# Side-chain replacements in a nanobody against a pilus formation protein

The target was a pilus formation protein N-terminal domain-containing protein from Burkholderiales.

Target sequence: MLAFGAPAGAQVGVRNFPSDALRATMVVVQPPEIRMDGRTMRLSPGARIFGTTNTVVLSASLVGQELTVNFVADGLGHAHQVWILTPAEAAEKRPRAGDQRNWRTSADGAN

Starting nanobody (both chains numbered sequentially): DVQLQASGGGSVQAGGSLRLSCVASQNISDDYLVGWYRQVPGSQRERVALIAGWLIKYAGSVEGRFTISRDNAKNSIYLQMNNLKPEDSAVYYCRAMYEKDYWGQGTQVTVSS

Backbone model:
């Protein structure tokens, strides 16, 4: 279930994404193994990857491609819903997965 | 922040070879997604080669002629370019990504016929 419904009058070709979805550059290495912003991650069992037409794309067909995505992880930290973005969708600013990884270490201490 | 310094470009005749090097300012482990990209003025930057863990991928136009490698002990990424063609002429950029995306300054490769 997509958690975030489209508002009335949503732009054609720009989907609404869950508010907790994160931005990443995804590379599928060998399903279920992927990289999100270079970091090793896994697709969950039953994960769905949606293409730019909002149809499901097989992860094996994406091996080696560099894709700009929004994604939602499950409770085990596996990518469960992934959307391959259009250029218009990629223009929206979103937090990246790495922005939250080292939260407790104050990794952004320059600010 | 990681700073990347690319070198090894130059002018060479078609059929020749060049080896590009990219030295990182700090340790870049196997956790980094690394690659080489190239750009001709007026065009979008295109991926030439990628290392993502054990996966190594090449652009079809360079497969069999180019070899990407990394030496983590030297914080370095390499691109061996053999059998160069005029269409390989471009500025070549190295890239390293782990949570953030880092790019080298580029090194010019010019292949004359």
């Amino acid at each position: 279930m997509l958690a975030f419904g489209a508002p009335a009058g949503a732009q054609v070709g720009v989907r609404n994404f869950p508010s907790d979805a994160l931005r990443a550059t995804m590379v599928v290495v060998q399903p279920p193994e992927i990289r999100m912003d270079g970091r090793t991650m896994r697709l969950s069992p039953g994960a769905r990857i949606f293409g730019t037409t909002n149809t499901v794309v097989l992860s094996a067909s994406l091996v080696g491609q560099e894709l700009t995505v929004n994604f939602v992880a499950d409770g085990l930290g596996h990518a469960h819903q992934v959307w391959i973005l259009t250029p218009a969708e990629a223009a929206e600013k979103r937090p990246r997965a790495g922005d939250q990884r080292n939260w407790r270490t104050s990794a952004d201490g320059a600010n | 922040d990681v700073q990347l310094q690319a070198s090894g470009g130059g002018s060479v005749q078609a059929g020749g070879s060049l080896r590009l090097s990219c030295v990182a300012s700090q340790n870049i482990s196997d956790d980094y997604l690394v690659g080489w990209y190239r750009q001709v003025p007026g065009s979008q930057r295109e991926r030439v080669a990628l290392i993502a863990g054990w996966l190594i991928k090449y652009a079809g136009s360079v497969e069999g002629r180019f070899t990407i490698s990394r030496d983590n002990a030297k914080n370095s990424i390499y691109l061996q370019m053999n059998n160069l063609k005029p269409e390989d002429s471009a500025v070549y950029y190295c890239r390293a990504m782990y949570e953030k995306d880092y790019w080298g300054q580029g090194t010019q490769v010019t292949v004359s016929s």

All structures here were modeled, so every effect on binding should be read as a prediction, not a measurement.

## G53M

With G53M in CDR2, predicted affinity fell sharply. Gly53 had only grazed the target's Arg35, and the mutant could not be placed reliably on the target. There may have been no room for a side chain, or the loop may have needed the backbone freedom of glycine.

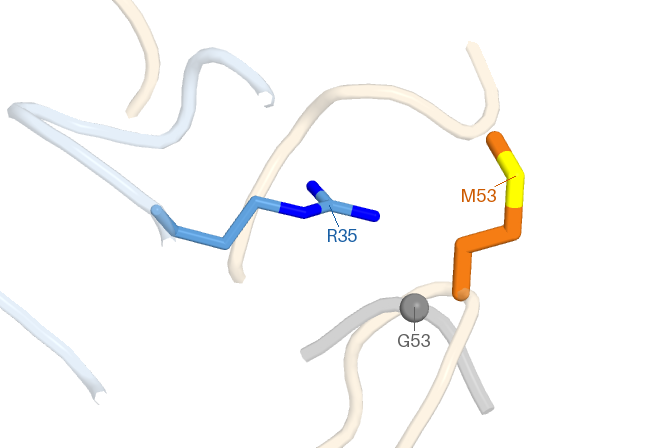
G53M laid onto the earlier pose near Arg35, with the old residue gray, the new one orange and the target blue. Dashes in these pictures mark polar contacts in a single prediction; the text counts only contacts that most of the models share.

## W54R

W54R, also in CDR2, was predicted to strengthen binding and became the running best. Trp54 had rested against the target's Val29 and Gln30. Arginine kept the Gln30 contact, added a hydrogen bond to it and formed a salt bridge with Glu33. This partly polar patch apparently suited a polar side chain better, though the gain could have come from the new bonds or from removing the bulky ring.

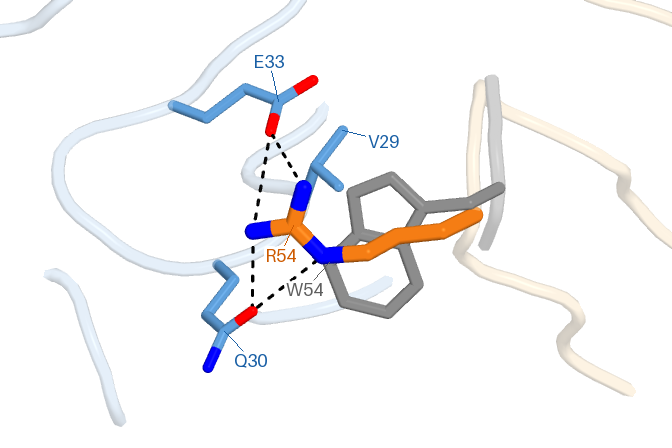
W54R beside the target's Val29, Gln30 and Glu33.

## L33P, A52E, R54E and Y98R

This mutant combined L33P, A52E, R54E and Y98R and was predicted to bind much worse. No convincing complex emerged, and each replacement was suspect. Proline displaced a leucine that had lain against the target's Val27, while glutamates went in near its Val27 and Val29 and opposite its Glu33. Arginine replaced a tyrosine that had leaned on the target's Arg39, risking further repulsion.

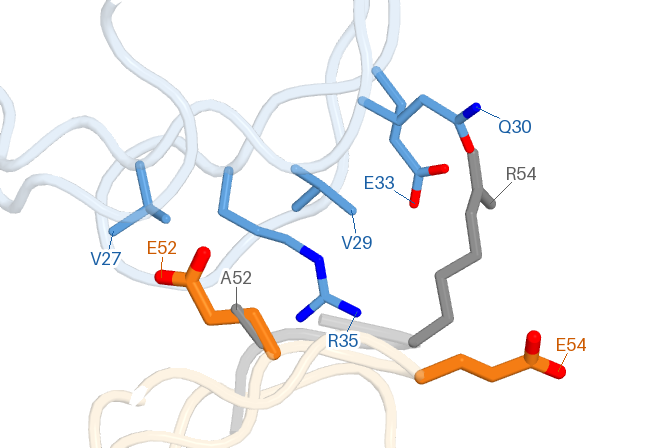
A52E and R54E laid onto the earlier pose, with the target's Val27, Val29, Gln30, Glu33 and Arg35.

## M97R

The predicted effect of M97R, in CDR3, was strongly negative. Met97 had nestled against the target's Thr25 and Asp37. Arginine gained a hydrogen bond to the first and a salt bridge with the second, but also brought its charge close to the target's Arg96. Repulsion, along with the cost of stripping water from a charged group, plausibly outweighed those bonds. The binder's Lys57 and Glu99 also lost some packing.

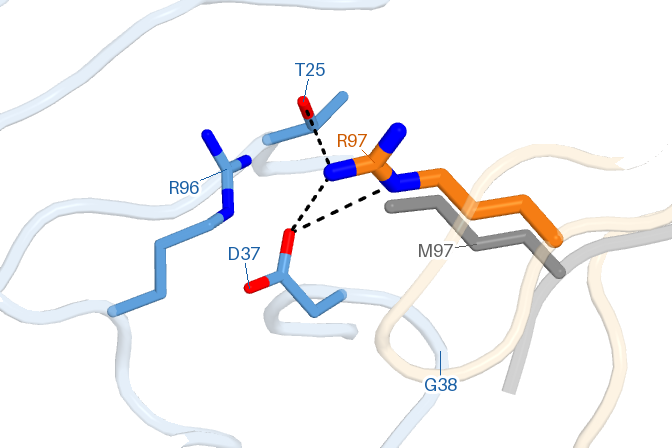
M97R among the target's Thr25, Asp37, Gly38 and Arg96.

## L55R

L55R was expected to reduce affinity severely. The CDR2 leucine had sat against the target's Val29 and Val63, and with arginine there the binding mode became uncertain. Two valines offer nothing to compensate a charge, so this looked like a hydrophobic contact that the interface depended on.

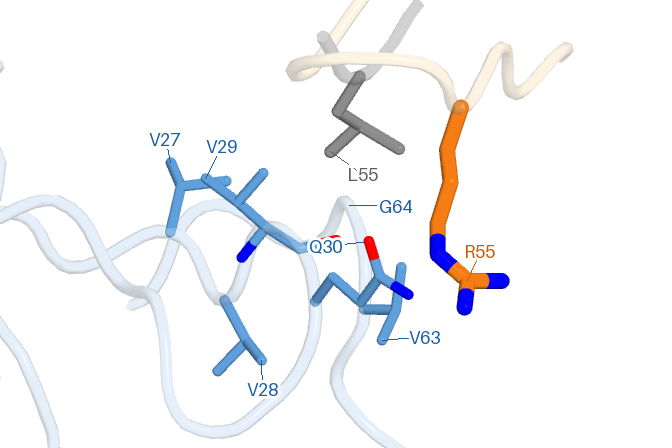
L55R with the target's Val27 to Gln30, Val63 and Gly64.

## R54T

R54T left predicted affinity essentially unchanged, and the running best kept arginine. Threonine gave up the bonds to the target's Gln30 and Glu33 and merely brushed Val29. Those bonds were apparently worth little on balance, as is common where water competes for polar groups. The earlier gain may therefore have owed more to losing tryptophan.

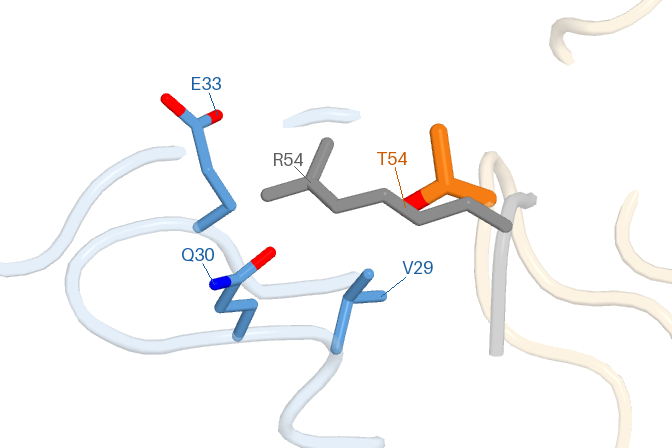
R54T near the target's Val29, Gln30 and Glu33.

## D30E and L33D

Pairing D30E with L33D in CDR1 was predicted to weaken binding greatly. Asp30 had made a backbone hydrogen bond to the target's Arg35, which Glu30 scarcely reached. Asp33 formed a salt bridge with Arg35 and met Gly38, but gave up leucine's contact with Val27. The new ion pair probably could not repay these losses, although the two replacements could not be judged separately.

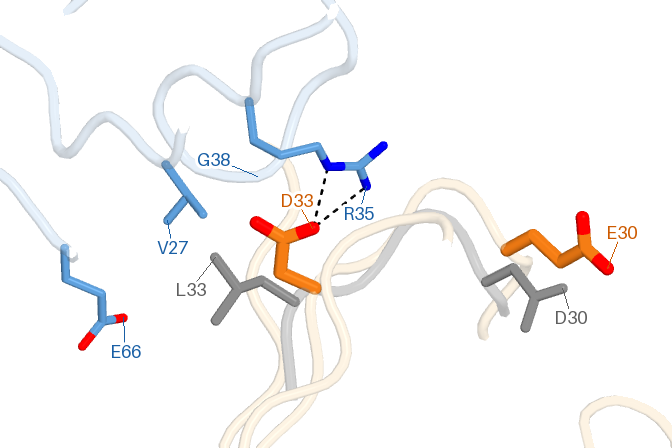
L33D and D30E with the target's Val27, Arg35, Gly38 and Glu66.

## G53R

The G53R mutant was predicted to bind far worse, and it found no dependable orientation on the target. Arginine would have put a positive charge near the target's Arg35. Since neutral methionine had fared as poorly, crowding or the loss of glycine's flexibility was the simpler explanation.

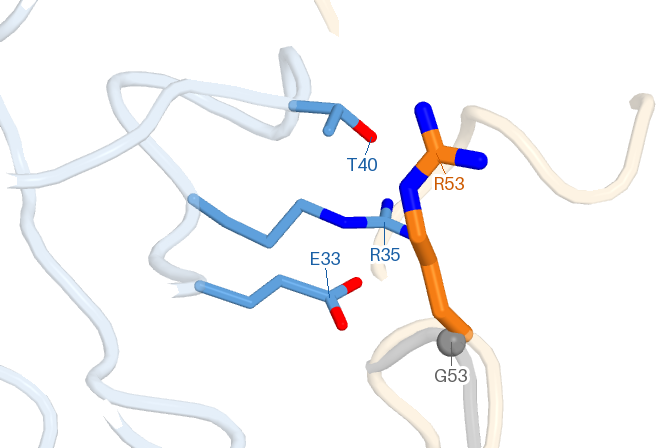
G53R laid onto the earlier pose near the target's Glu33, Arg35 and Thr40.

## D31E and Y98S

Predicted affinity rose with D31E and Y98S, and both entered the running best. In CDR1, Asp31 had made a backbone hydrogen bond to the target's Arg35. Glutamate, one carbon longer, instead hydrogen-bonded to both the backbone and the side chain of Thr40. In CDR3, serine gave up tyrosine's packing against the target's Arg39 and stayed only loosely near it and Asp37. The extra reach of Glu31 was a plausible source of the gain, but it was not tested alone.

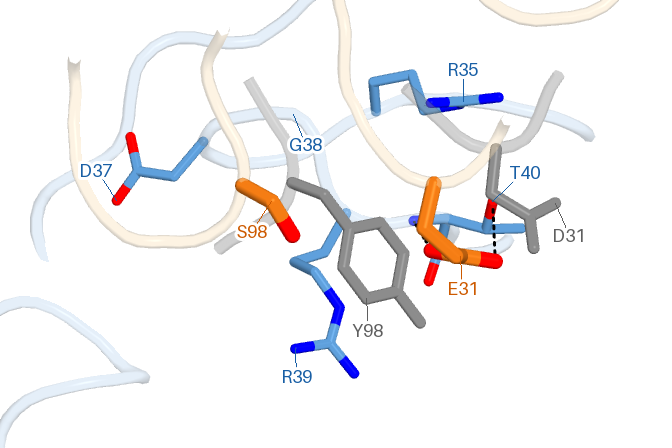
D31E and Y98S beside the target's Arg35 and Asp37 to Thr40.

## S29D, M97F, S98D and E99G

Together, S29D, M97F, S98D and E99G were expected to enhance affinity, and all four were carried forward. Phe97 lay against the target's Thr25 and Asp37, where methionine had by then been touching Asp37 and Gly38. Glu99 surrendered salt bridges with the target's Arg39 and Arg101 and a backbone bond to Asp37, while the glycine replacing it made a backbone hydrogen bond to Arg96. Asp98 made little contact, and position 29 had no consistent partner before or after.

CDR1 gained contacts too: Asp30 formed a salt bridge with the target's Arg35, Leu33 settled against the same arginine, and Glu31 against Arg39. The benefit may have come from this wider adjustment, and no single replacement could be credited.

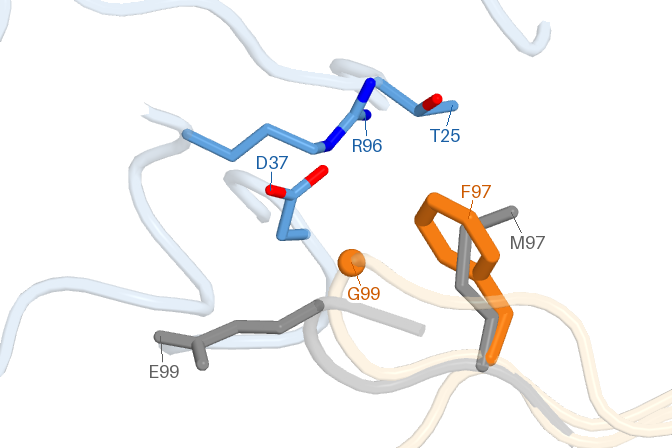
E99G and M97F with the target's Thr25, Asp37 and Arg96, the old binder laid onto the new pose.

## G53Q

G53Q had a large negative predicted effect. Unlike glycine, glutamine pressed against the target's Arg35, and the salt bridge between that arginine and the binder's Asp30 disappeared. The side chain seemed to intrude on space that Arg35 needed. Hydrophobic, charged and neutral polar side chains had now all been unfavorable here, pointing to size or backbone geometry.

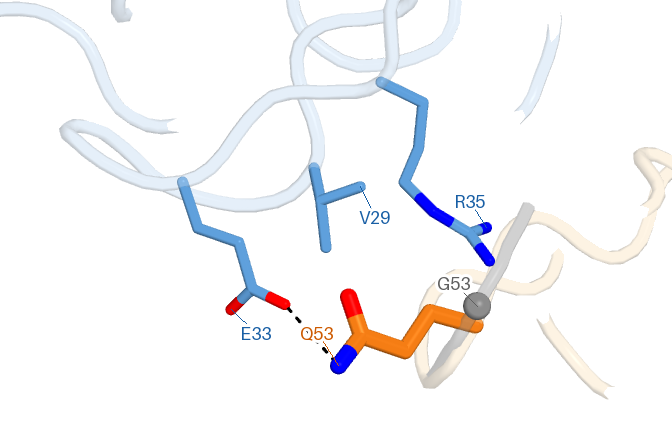
G53Q near the target's Val29, Glu33 and Arg35.

## E31S, L50H, L55Y and F97S

The combination of E31S, L50H, L55Y and F97S was predicted to weaken binding drastically, and it yielded no trustworthy complex. Ser31 was probably too short for glutamate's bonds to the target's Arg39 and Thr40, and Ser97 too small to cover Thr25 and Asp37. Tyrosine may have crowded the target's Val29 and Val63, while histidine replaced a leucine at the fringe of its Val27, Gly64 and Glu66. Any of these could have contributed.

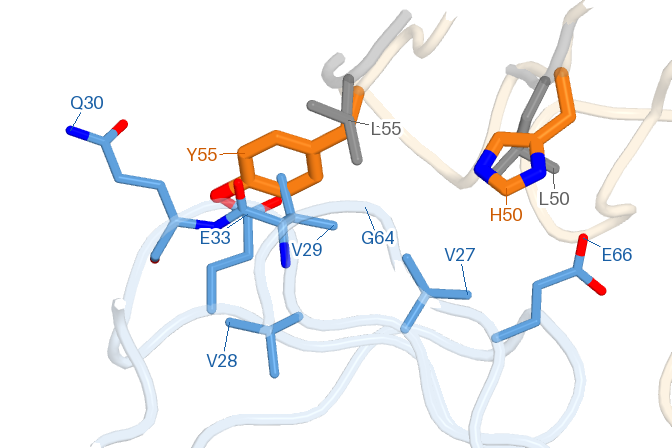
L55Y and L50H laid onto the earlier pose, with the target's Val27 to Gln30, Glu33, Gly64 and Glu66.

## Y32R, L50P, A52G and F97L

Predicted affinity fell steeply with Y32R, L50P, A52G and F97L. The mutant's position on the target was unresolved, leaving only the old contacts as clues. Gly52 removed the methyl group that had met the target's Val27, and Leu97 offered Thr25 and Asp37 less surface. Tyr32 and Leu50 had made only faint contacts, but arginine added positive charge near an arginine-rich face, and proline could have distorted the strand leading into CDR2.

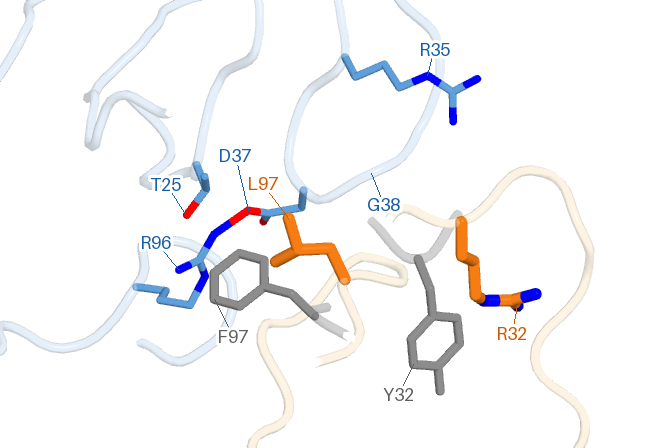
F97L and Y32R with the target's Thr25, Arg35, Asp37, Gly38 and Arg96.

## R54S, F97M, D98Y and K100D

A mutant carrying R54S, F97M, D98Y and K100D was predicted to bind worse. Ser54 lost the bonds to the target's Gln30 and Glu33, though threonine had lost them at no evident cost. Met97 still covered the target's Thr25 and Asp37, Tyr98 regained Arg39, and position 100 stayed out of steady contact. The more suggestive losses were in CDR1, where Asp30 lost its salt bridge with the target's Arg35 and Glu31 loosened its hold on Arg39 and Thr40. Which replacement caused this was unclear.

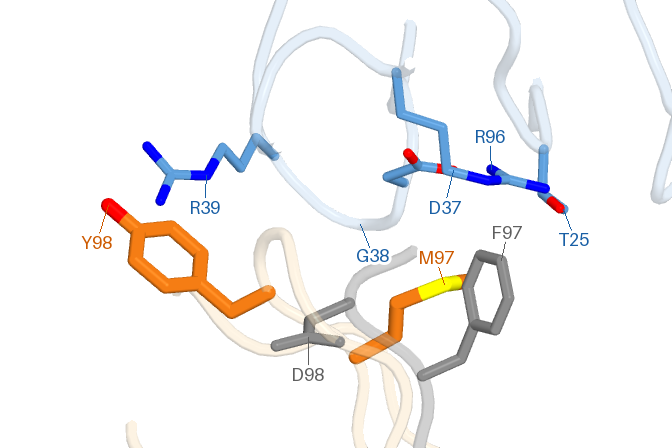
F97M and D98Y with the target's Thr25, Asp37, Gly38, Arg39 and Arg96.

## D30G, E31Y, L50F and L55V

D30G, E31Y, L50F and L55V together were expected to reduce affinity heavily. The mutant had no well-defined binding mode. It lacked both carboxylates that had paired with the target's Arg35 and Arg39, a likely penalty. It also shortened the side chain facing the target's Val29 and Val63 and added a ring at position 50, so the charges alone could not be blamed.

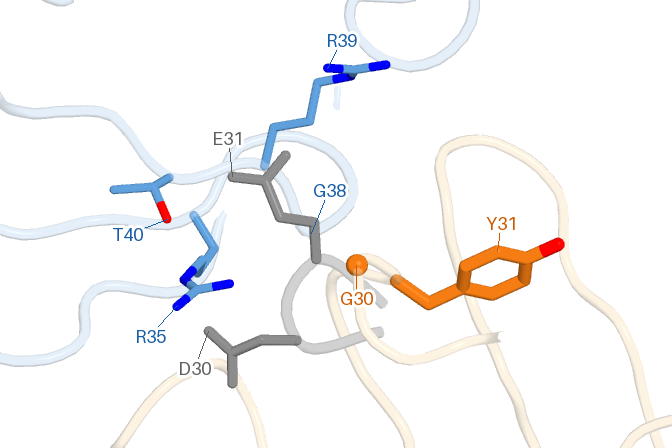
E31Y and D30G laid onto the earlier pose beside the target's Arg35, Gly38, Arg39 and Thr40.

## L50S and L55P

For L50S with L55P, the predicted effect was strongly negative, and the complex could not be modeled with confidence. Proline removed the leucine side chain from the target's Val29 and Val63 and may have bent CDR2. Leu50 had only skimmed the target, but serine might have left the neighboring hydrophobic residues less well supported.

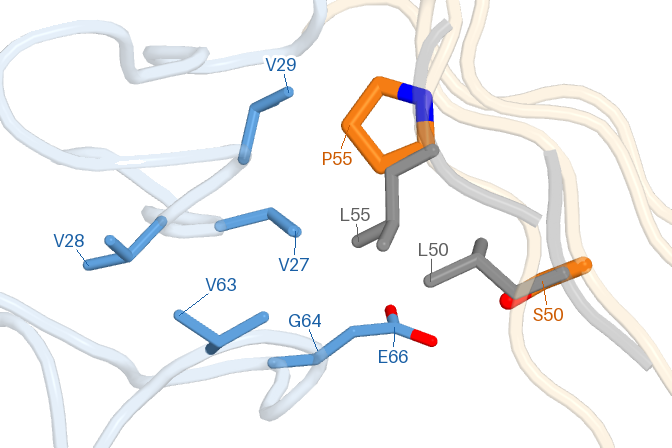
L55P and L50S laid onto the earlier pose, with the target's Val27 to Val29, Val63, Gly64 and Glu66.

## L33F and L55I

The mutant with L33F and L55I was predicted to bind worse, although both replacements were hydrophobic. Phe33 kept leucine's contacts with the target's Val27, Arg35 and Gly38 and added Thr25. Ile55 held on to Val29 but traded Val63 for Gly64. Meanwhile the binder's Glu31 lost its hydrogen bonds to the target's Thr40, and framework Tyr37 lost its bond to Glu66. The altered shapes probably shifted the binder enough to disturb these polar contacts.

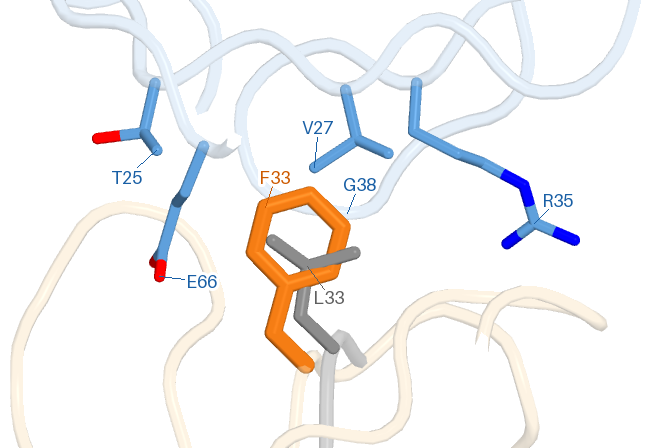
L33F among the target's Thr25, Val27, Arg35, Gly38 and Glu66.

## R54T

Tried on the current running best, R54T again made no appreciable difference to predicted affinity, and arginine stayed. Threonine lay only lightly against the target's Val29 and Glu33, with no hydrogen bond to Gln30 and no salt bridge. Arginine's bonds had now appeared dispensable in two backgrounds.

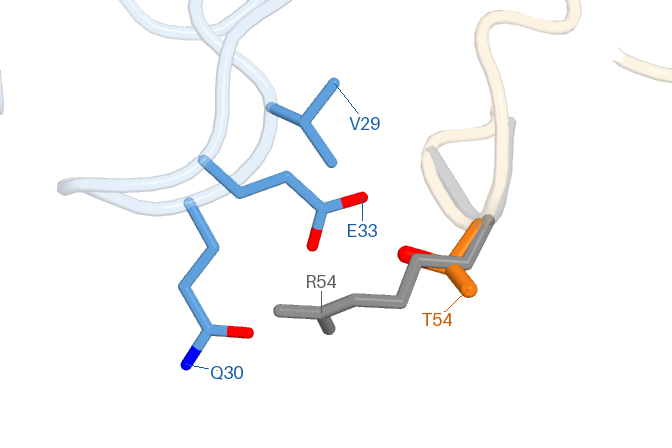
R54T on the later design, near the target's Val29, Gln30 and Glu33.

## The final design and what the target wants

The best design overall carried S29D, D31E, W54R, M97F, Y98D and E99G. It was predicted to bind much better than the starting nanobody, with a confidently modeled interface.

Final nanobody: DVQLQASGGGSVQAGGSLRLSCVASQNIDDEYLVGWYRQVPGSQRERVALIAGRLIKYAGSVEGRFTISRDNAKNSIYLQMNNLKPEDSAVYYCRAFDGKDYWGQGTQVTVSS

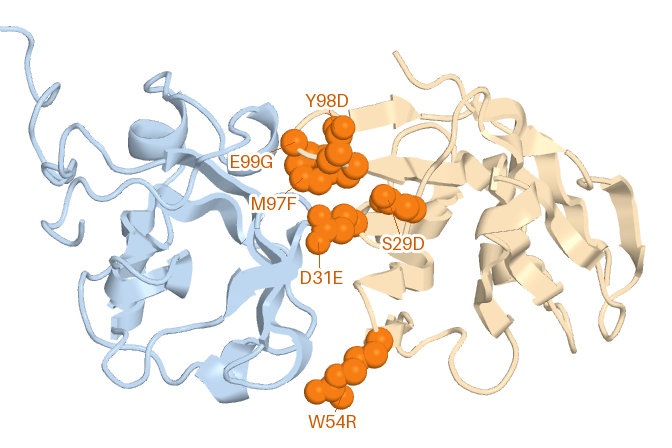
The final complex, with the target pale blue, the binder pale orange and the side chains that differ from the start as orange spheres.

The predictions favored closely fitted hydrophobic side chains over the target's valines: Leu33 and Ala52 against Val27, and Leu55 against Val29 and Val63. Position 97 suited an uncharged side chain, phenylalanine in the best design, across Thr25 and Asp37, with Gly99 nearby bonding through its backbone to the target's Arg96.

Around these contacts, the favored designs matched the target's charges. The binder's Asp30 paired with Arg35, and its Glu31 reached Arg39 and Thr40. Tyr37, Arg47 and Arg95 of the binder converged on the target's Glu66, though they were never varied and their importance remained untested. Position 54 accepted arginine or threonine about equally, with arginine preferred to tryptophan.

The clearest things to avoid were anything larger than glycine at position 53 and arginine at position 55 or 97. Mutants that changed Leu33 or Leu50 were also predicted to bind worse, but always alongside other replacements. Overall, the predictions favored keeping the hydrophobic fit and the acidic CDR1 contacts over adding a salt bridge at their expense.